Edits to a minibinder against a bacterial flavodoxin-like domain-containing protein

The target was a bacterial flavodoxin-like domain-containing protein.

Target sequence: MNVLIAYYSNEGSTAKVAEGLAQATGGTIRQLVDKRTAGPGSIVAALLGLGTRLVGPDYDVSGRDVVVLITPVWAGSPTPAINTFIARAPLRDKRVFFVSVGISPTNPRAIARLERRLKGRGALVVGHQEVLGRRPKMSDPAKGKESQGPTQPDLTDEQLVASGTALAGTLETALASLVNEAWS

Starting minibinder sequence: MSKEEYEKQSKRLEKIIAKADYLESLLIAKGIEGFTDEELKALIDMILDAVDSFLNYPEVMGVI

A model of the two together, with the target as the first chain:
């Protein structure tokens, strides 16, 4: 199986998930690098479904059996780097599996947007998975013990890699379901 | 941040997201080319002002 793993990561959670999946599948990592440092303008772009300028992008998906897209979820939205990849890559009739990495266990708004945008590009969406990422650090580090965000403890790098490794089984199941439907 | 403050800021974010969803739907329906540069800037600025109030709450926005 020739797997391409295209991802954007700001603080590293998504990069660790991508690493785990690459280890389990032998897949090729393609990191999307946003020219802009994450900030208020990046959040607005995410909320409005807009893209960004990428540094040295590679949109070639030829010869790949499946493209896996892995994105953080920002304010319920996919990230602008992922939006640009979806808009620019030749995804017509390409199998795509997508992954959200967020601080909530479910990300329905982001999932709906990813599915809509991918289908609008003619992609064959084979499935998706939502995974937890590491909590962002507090805006005031002097108050670290006072953080009350979602009640999950900070995930380790090893746990994030393991989440990525587990995605290989989910991906295999999704692709196997397509084969079974074709034989029906 | 306390649980109460987190819930308060999460509700504020939900309202911003609802506004952003409406503005996104306008962008989809009309196309970006259907807006003047002034109109696009005004849409962005409306959301940007709201997002700036959340710079102190990255744990609510999930910027990871």
């Amino acid at each position: 199986m020739n797997v391409l793993i295209a991802y954007y990561s700001n603080e590293g959670s998504t990069a660790k998930v991508a690493e785990g999946l690459a280890q389990a599948t032998g897949g090729t990592i393609r990191q999307l690098v946003d020219k802009r440092t994450a900030g208020p303008g990046s959040i607005v772009a995410a909320l409005l479904g807009l893209g960004t300028r990428l540094v040295g992008p590679d949109y070639d998906v030829s010869g790949r059996d499946v493209v896996v897209l892995i994105t953080p979820v920002w304010a319920g939205s996919p990230t602008p780097a992922i939006n640009t990849f979806i808009a620019r890559a030749p995804l017509r009739d390409k199998r795509v599996f997508f992954v959200s990495v967020g601080i909530s266990p479910t990300n329905p708004r982001a999932i709906a947007r990813l599915e809509r945008r991918l289908k609008g590009r003619g992609a064959l969406v084979v499935g998706h998975q939502e995974v937890l990422g590491r909590r962002p650090k507090m805006s005031d580090p002097a108050k670290g013990k006072e953080s009350q965000g979602p009640t999950q403890p900070d995930l380790t790098d090893e746990q994030l890699v393991a989440s990525g490794t587990a995605l290989a089984g989910t991906l295999e199941t999704a692709l196997a379901s397509l084969v079974n439907e074709a034989w029906s | 941040m306390s649980k109460e403050e987190y819930e308060k800021q999460s509700k504020r974010l939900e309202k911003i997201i609802a506004k952003a969803d409406y503005l996104e739907s306008l962008l989809i329906a009309k196309g970006i080319e259907g807006f003047t540069d002034e109109e696009l800037k005004a849409l962005i600025d409306m959301i940007l002002d709201a997002v700036d109030s959340f710079l102190n709450y990255p744990e609510v926005m999930g910027v990871i």

All structures were predicted, and every judgment of binding was computed from those models rather than measured.

The first design carried I64K at the tip of the binder's C-terminal loop, where I64 lay against target V101, G102 and P136 and made a backbone hydrogen bond to target W74. The edit was predicted to be detrimental to binding, and the starting design remained the incumbent. The variant could not be placed on the target reliably. A long, positively charged side chain may have been a poor fit for this partly nonpolar site near target R134.

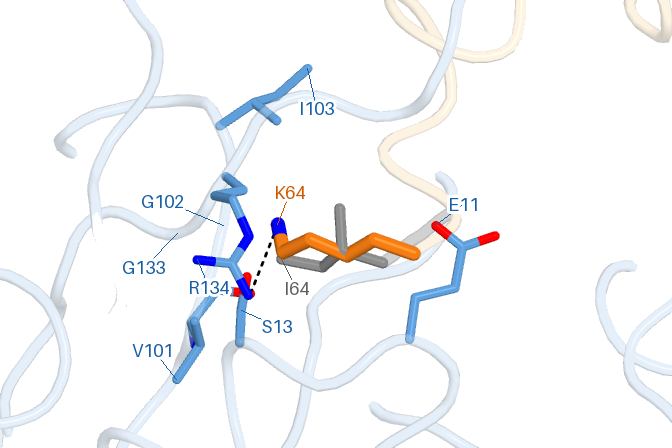
I64K beside target E11, V101, G102 and R134, with the old side chain in gray, the new one in orange and target residues in blue. The close-ups each come from a single predicted structure, whose polar contacts are dashed; the text goes by what most predictions agree on, which may be fewer bonds.

The next edit, A20K, replaced a helix 1 alanine that rested on target L47. Predicted binding was far looser than the incumbent's, and the edit was dropped. Again the modelling gave no dependable bound arrangement. Lysine probably brought too much bulk and charge to a spot where a methyl group had met a leucine, and nearby target R113 may have repelled it.

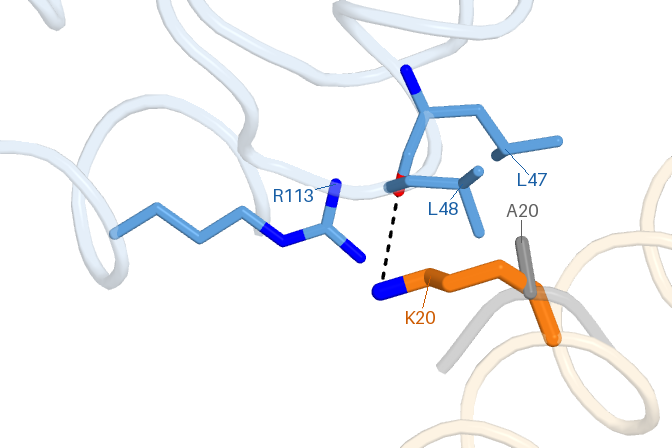
A20K with target L47, L48 and R113.

M1Y changed the binder's N-terminal residue, which only grazed target M138, E146 and Q148. After this edit, the binder was expected to hold the target about as tightly as the incumbent, which was retained. Y1 lay against target M138 and formed a backbone hydrogen bond to target S147, while binder M61 gained a contact with target I43. Contacts made by a presumably mobile chain end may have been worth little.

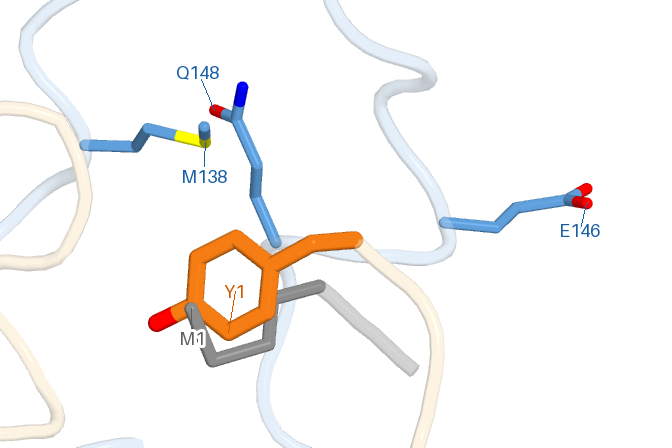
M1Y with target M138, E146 and Q148.

In helix 2, D52V replaced an aspartate that made marginal contact with target P40. The prediction made this design a winner by a large margin, and it became the incumbent. V52 had no consistent target contact, and although binder M61 picked up target I43, it had done so with M1Y to no benefit. The contacts therefore did not explain the gain. One possibility was that losing a carboxylate made the neighboring hydrophobic face of the helix easier to bury.

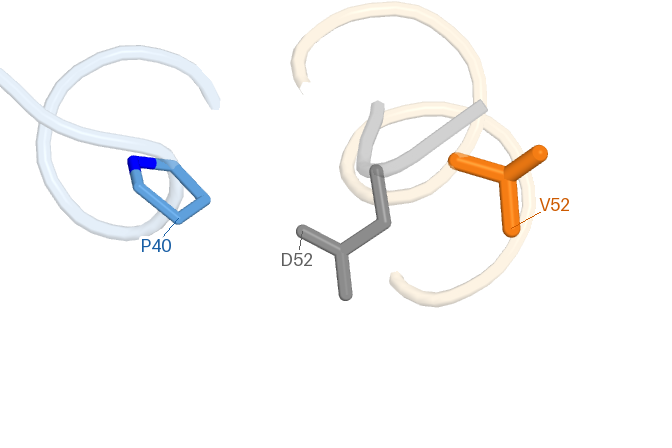
D52V with target P40.

On the D52V background, M1N altered the terminal methionine, which now brushed target S139. The edit was predicted to be neutral for binding and was not kept. N1 made no persistent contact with the target, supporting the inference that this terminus contributed little.

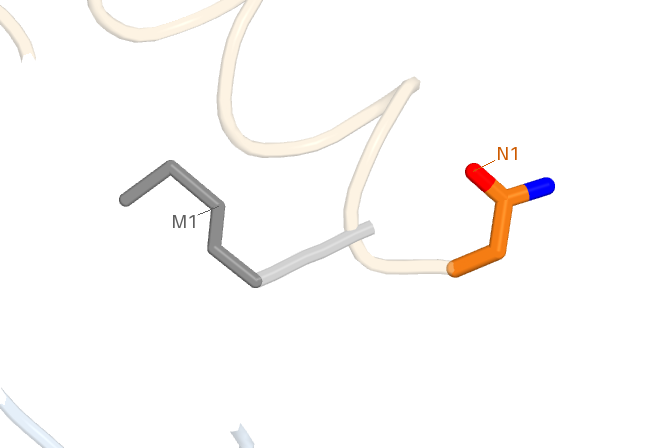
M1N, with the previous binder superimposed on the new pose and no target residue near enough to draw.

L43I exchanged a helix 2 leucine, in contact with target L48, for its isomer. In predicted binding, the design was probably indistinguishable from the incumbent, so leucine stayed. The isoleucine also met target L48, suggesting that either branching pattern could supply this nonpolar contact.

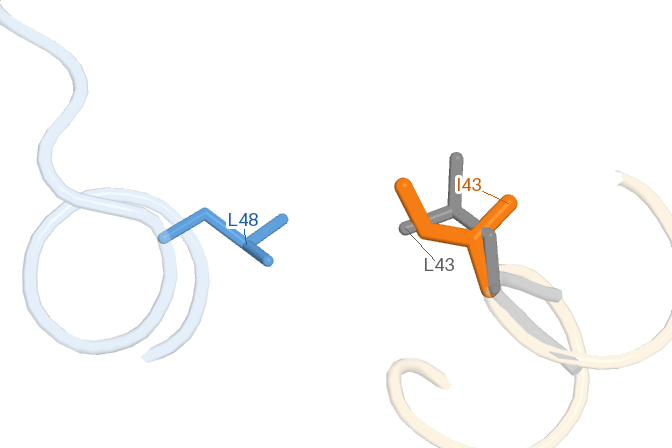
L43I with target L48.

E24M replaced a helix 1 glutamate that lay against target L48 and formed salt bridges with target R113, R116 and R117. After the edit, the modelled binder held on more loosely than the incumbent, and the design was set aside. M24 preserved the L48 contact but lost all three salt bridges. Nonpolar contact alone apparently could not replace a negative charge facing this arginine cluster.

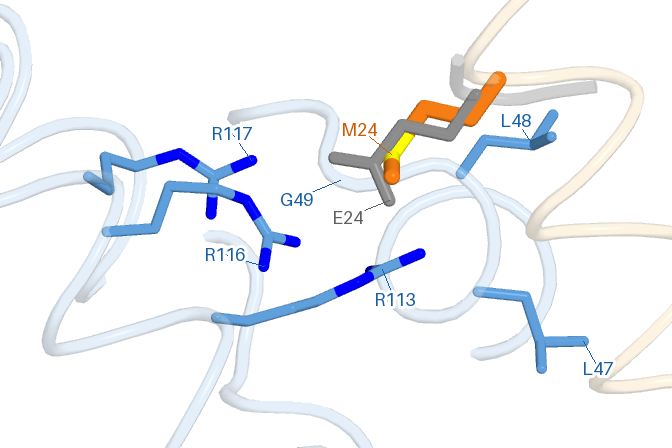
E24M with target L48, R113, R116 and R117.

A50G+F54Y combined two edits in helix 2. Binder A50 had lightly touched target V44 and L47, while F54 had covered target G39, P40 and I43. The pair was a heavy loser in predicted binding, and the incumbent stood. Neither G50 nor Y54 kept a stable target contact. Glycine might have destabilized the helix, or the added hydroxyl might have fitted poorly, but this design alone could not separate the two effects.

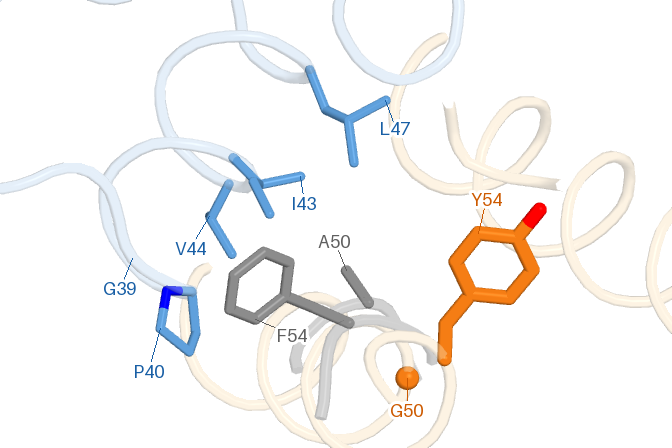
A50G+F54Y with target G39, P40, I43, V44 and L47.

The following design carried F54Y alone, adding a hydroxyl to the ring that covered target G39, P40 and I43. Applied to the incumbent, it was predicted to be beneficial for binding, and D52V+F54Y became the new incumbent. Y54 touched the same three residues, so the contacts did not account for the improvement, although a polar tip may have suited a partly exposed ring. The result implicated A50G, alone or in combination with tyrosine, in the preceding loss.

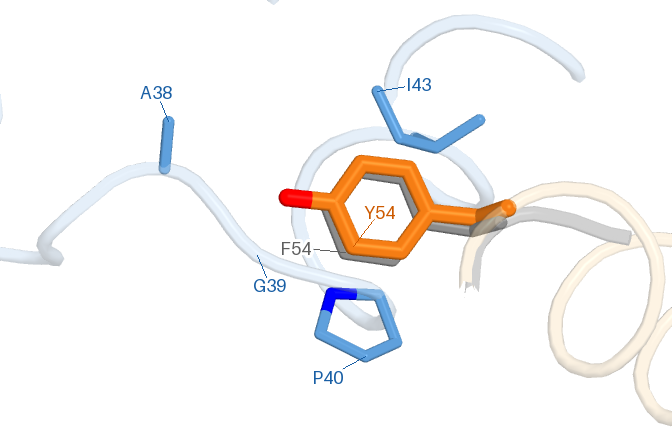
F54Y with target A38, G39, P40 and I43.

I64N returned to the C-terminal isoleucine, with its contacts to target V101, G102 and P136 and its backbone hydrogen bond to target W74. Computed binding was essentially level with the incumbent's, and the edit was not adopted. N64 kept the W74 bond, trading the other contacts for one with target E11 and a hydrogen bond to the backbone of target R134. These interactions plausibly offset the lost packing, which suggested that lysine had suffered from its charge or length rather than from polarity itself.

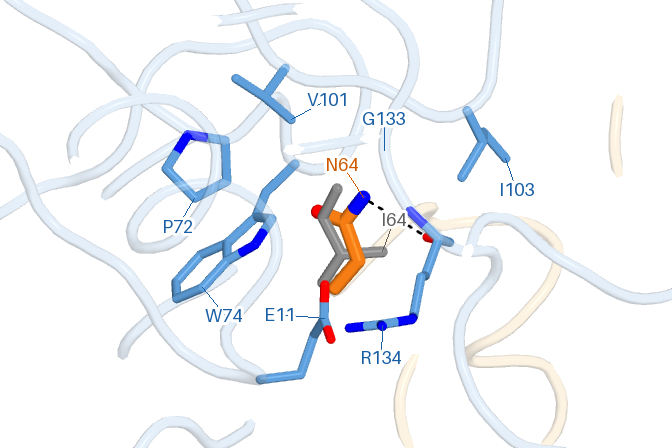
I64N with target E11, W74, V101 and R134.

Y6V shortened a side chain early in helix 1 that scarcely reached target I103. With valine there, the binder was expected to hold on about as tightly as the incumbent, and tyrosine was retained. V6 had no lasting target contact, so the ring had probably added little to the interface.

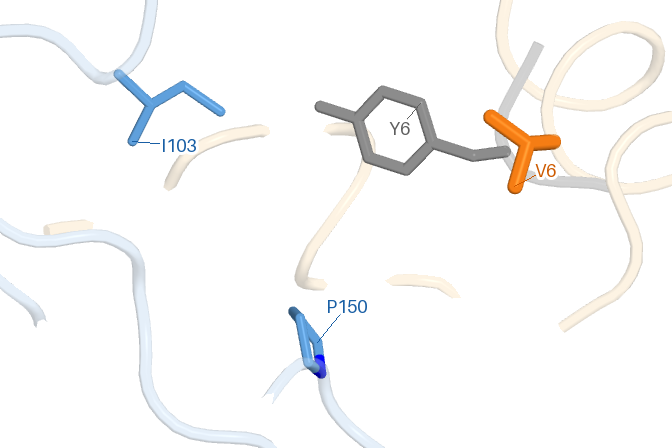
Y6V with target I103 and P150.

Y54M substituted methionine for the helix 2 tyrosine lying over target G39, P40 and I43. This design came out a loser in predicted binding and was discarded. M54 reached the same residues, and binder L55 even gained a contact with target P40, so no missing partner explained the decline. A rigid, flat ring may have covered this glycine and proline surface better than a flexible chain.

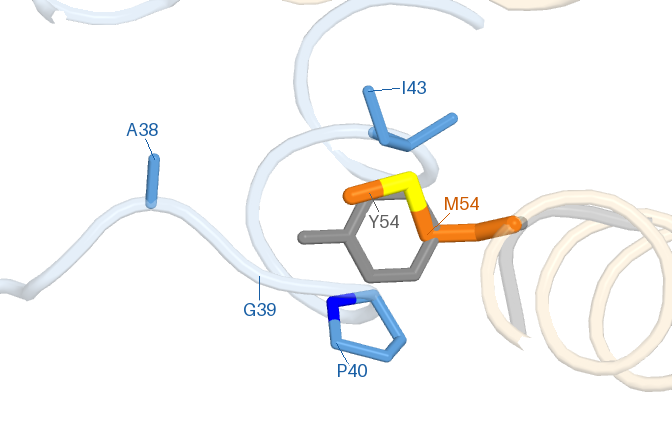
Y54M with target A38, G39, P40 and I43.

I17Q+M61F edited helix 1 and the C-terminal loop together. Binder I17 had contacted target A75 and R109, while M61 had touched target I43 and shared a backbone-to-backbone hydrogen bond with target A75. The pair was predicted to benefit binding, and both edits joined D52V+F54Y in the incumbent. Q17 stayed against R109 and hydrogen-bonded to the A75 backbone. F61 kept the methionine's interactions and also packed against A75. Elsewhere, binder L55 gained target P40 and binder I64 gained target G133. The amide may have satisfied a backbone polar group and the ring may have filled space more fully, but neither edit was tested alone.

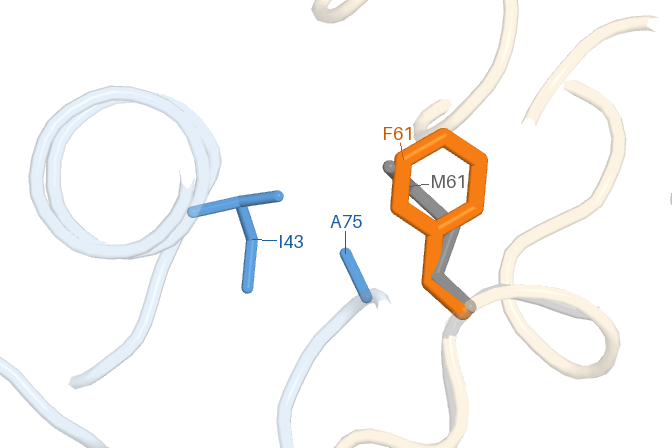
M61F with target I43 and A75.

I28E placed a glutamate at a helix 1 position that had no regular contact with the target. Predicted binding was probably no different from the incumbent's, and the edit was left out. E28 did form a salt bridge with target R116. That arginine already paired with binder E24 in the incumbent, and a second, presumably exposed ion pair may have offered little net gain.

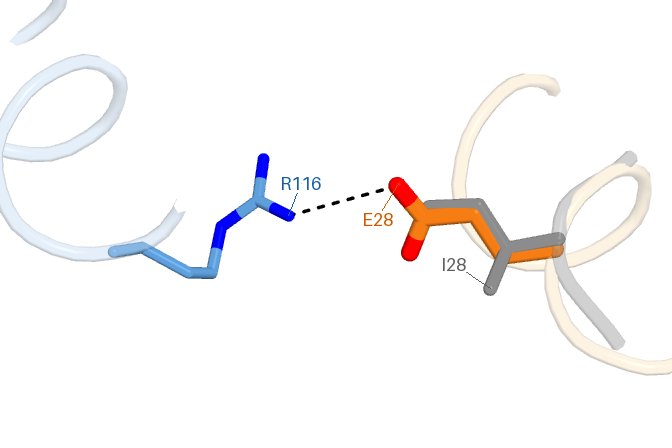
I28E with target R116.

D21E+I47Y changed one residue in each helix. Binder D21 had formed salt bridges with target R109 and R113, and I47 had rested on target V44. After both edits, the modelled binder held the target about as tightly as the incumbent, and neither was carried forward. E21 touched both arginines but formed a salt bridge only with R109, while Y47 remained on V44. Binder Q17 gained a hydrogen bond to target R109, and binder L55 lost its contact with target P40. The edits may each have been neutral, or their effects may have cancelled.

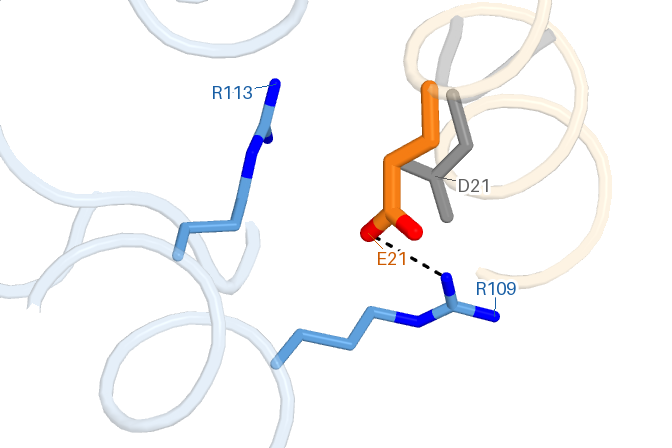
D21E with target R109 and R113.

The best design overall was I17Q+D52V+F54Y+M61F. Its interface was modelled with confidence, and its predicted binding was far better than that of the starting design.

Final sequence: MSKEEYEKQSKRLEKIQAKADYLESLLIAKGIEGFTDEELKALIDMILDAVVSYLNYPEVFGVI

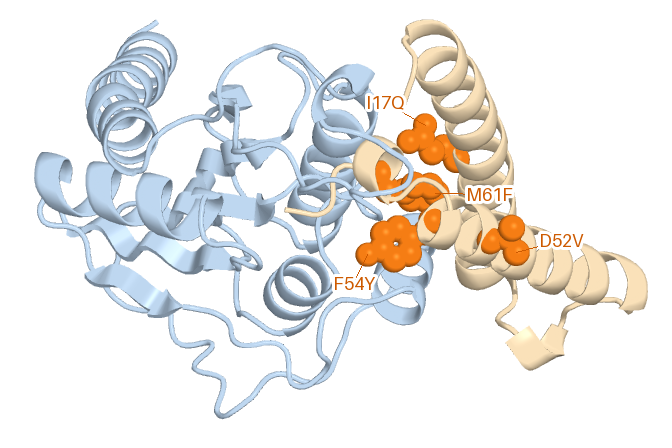
The final complex, with the target in pale blue, the binder in pale orange and the side chains of I17Q+D52V+F54Y+M61F as orange spheres.

Taken together, the predictions favored a binder that met the target's arginines with acids and its nonpolar patch with closely fitting hydrophobic side chains. On helix 1, D21 and E24 paired with the cluster of target R109, R113, R116 and R117, while a small A20 sat against target L47. On helix 2, nonpolar residues at binder positions 43, 46, 47, 51 and 55 covered target P40, V44 and L48. Tyrosine was preferred to phenylalanine or methionine at position 54, and valine was strongly preferred to aspartate at 52 despite making no steady contact. The binder's C-terminal loop engaged target W74 and A75 through backbone hydrogen bonds, with F61 and helix 1 Q17 favored as a pair around A75, and either isoleucine or asparagine accepted at 64.

The predictions disfavored lysine at binder positions 20 and 64, replacing the acid at 24 with methionine, and glycine at 50, at least alongside Y54. Edits at the peripheral positions 1, 6 and 28 brought no expected gain in binding, even when they added contacts.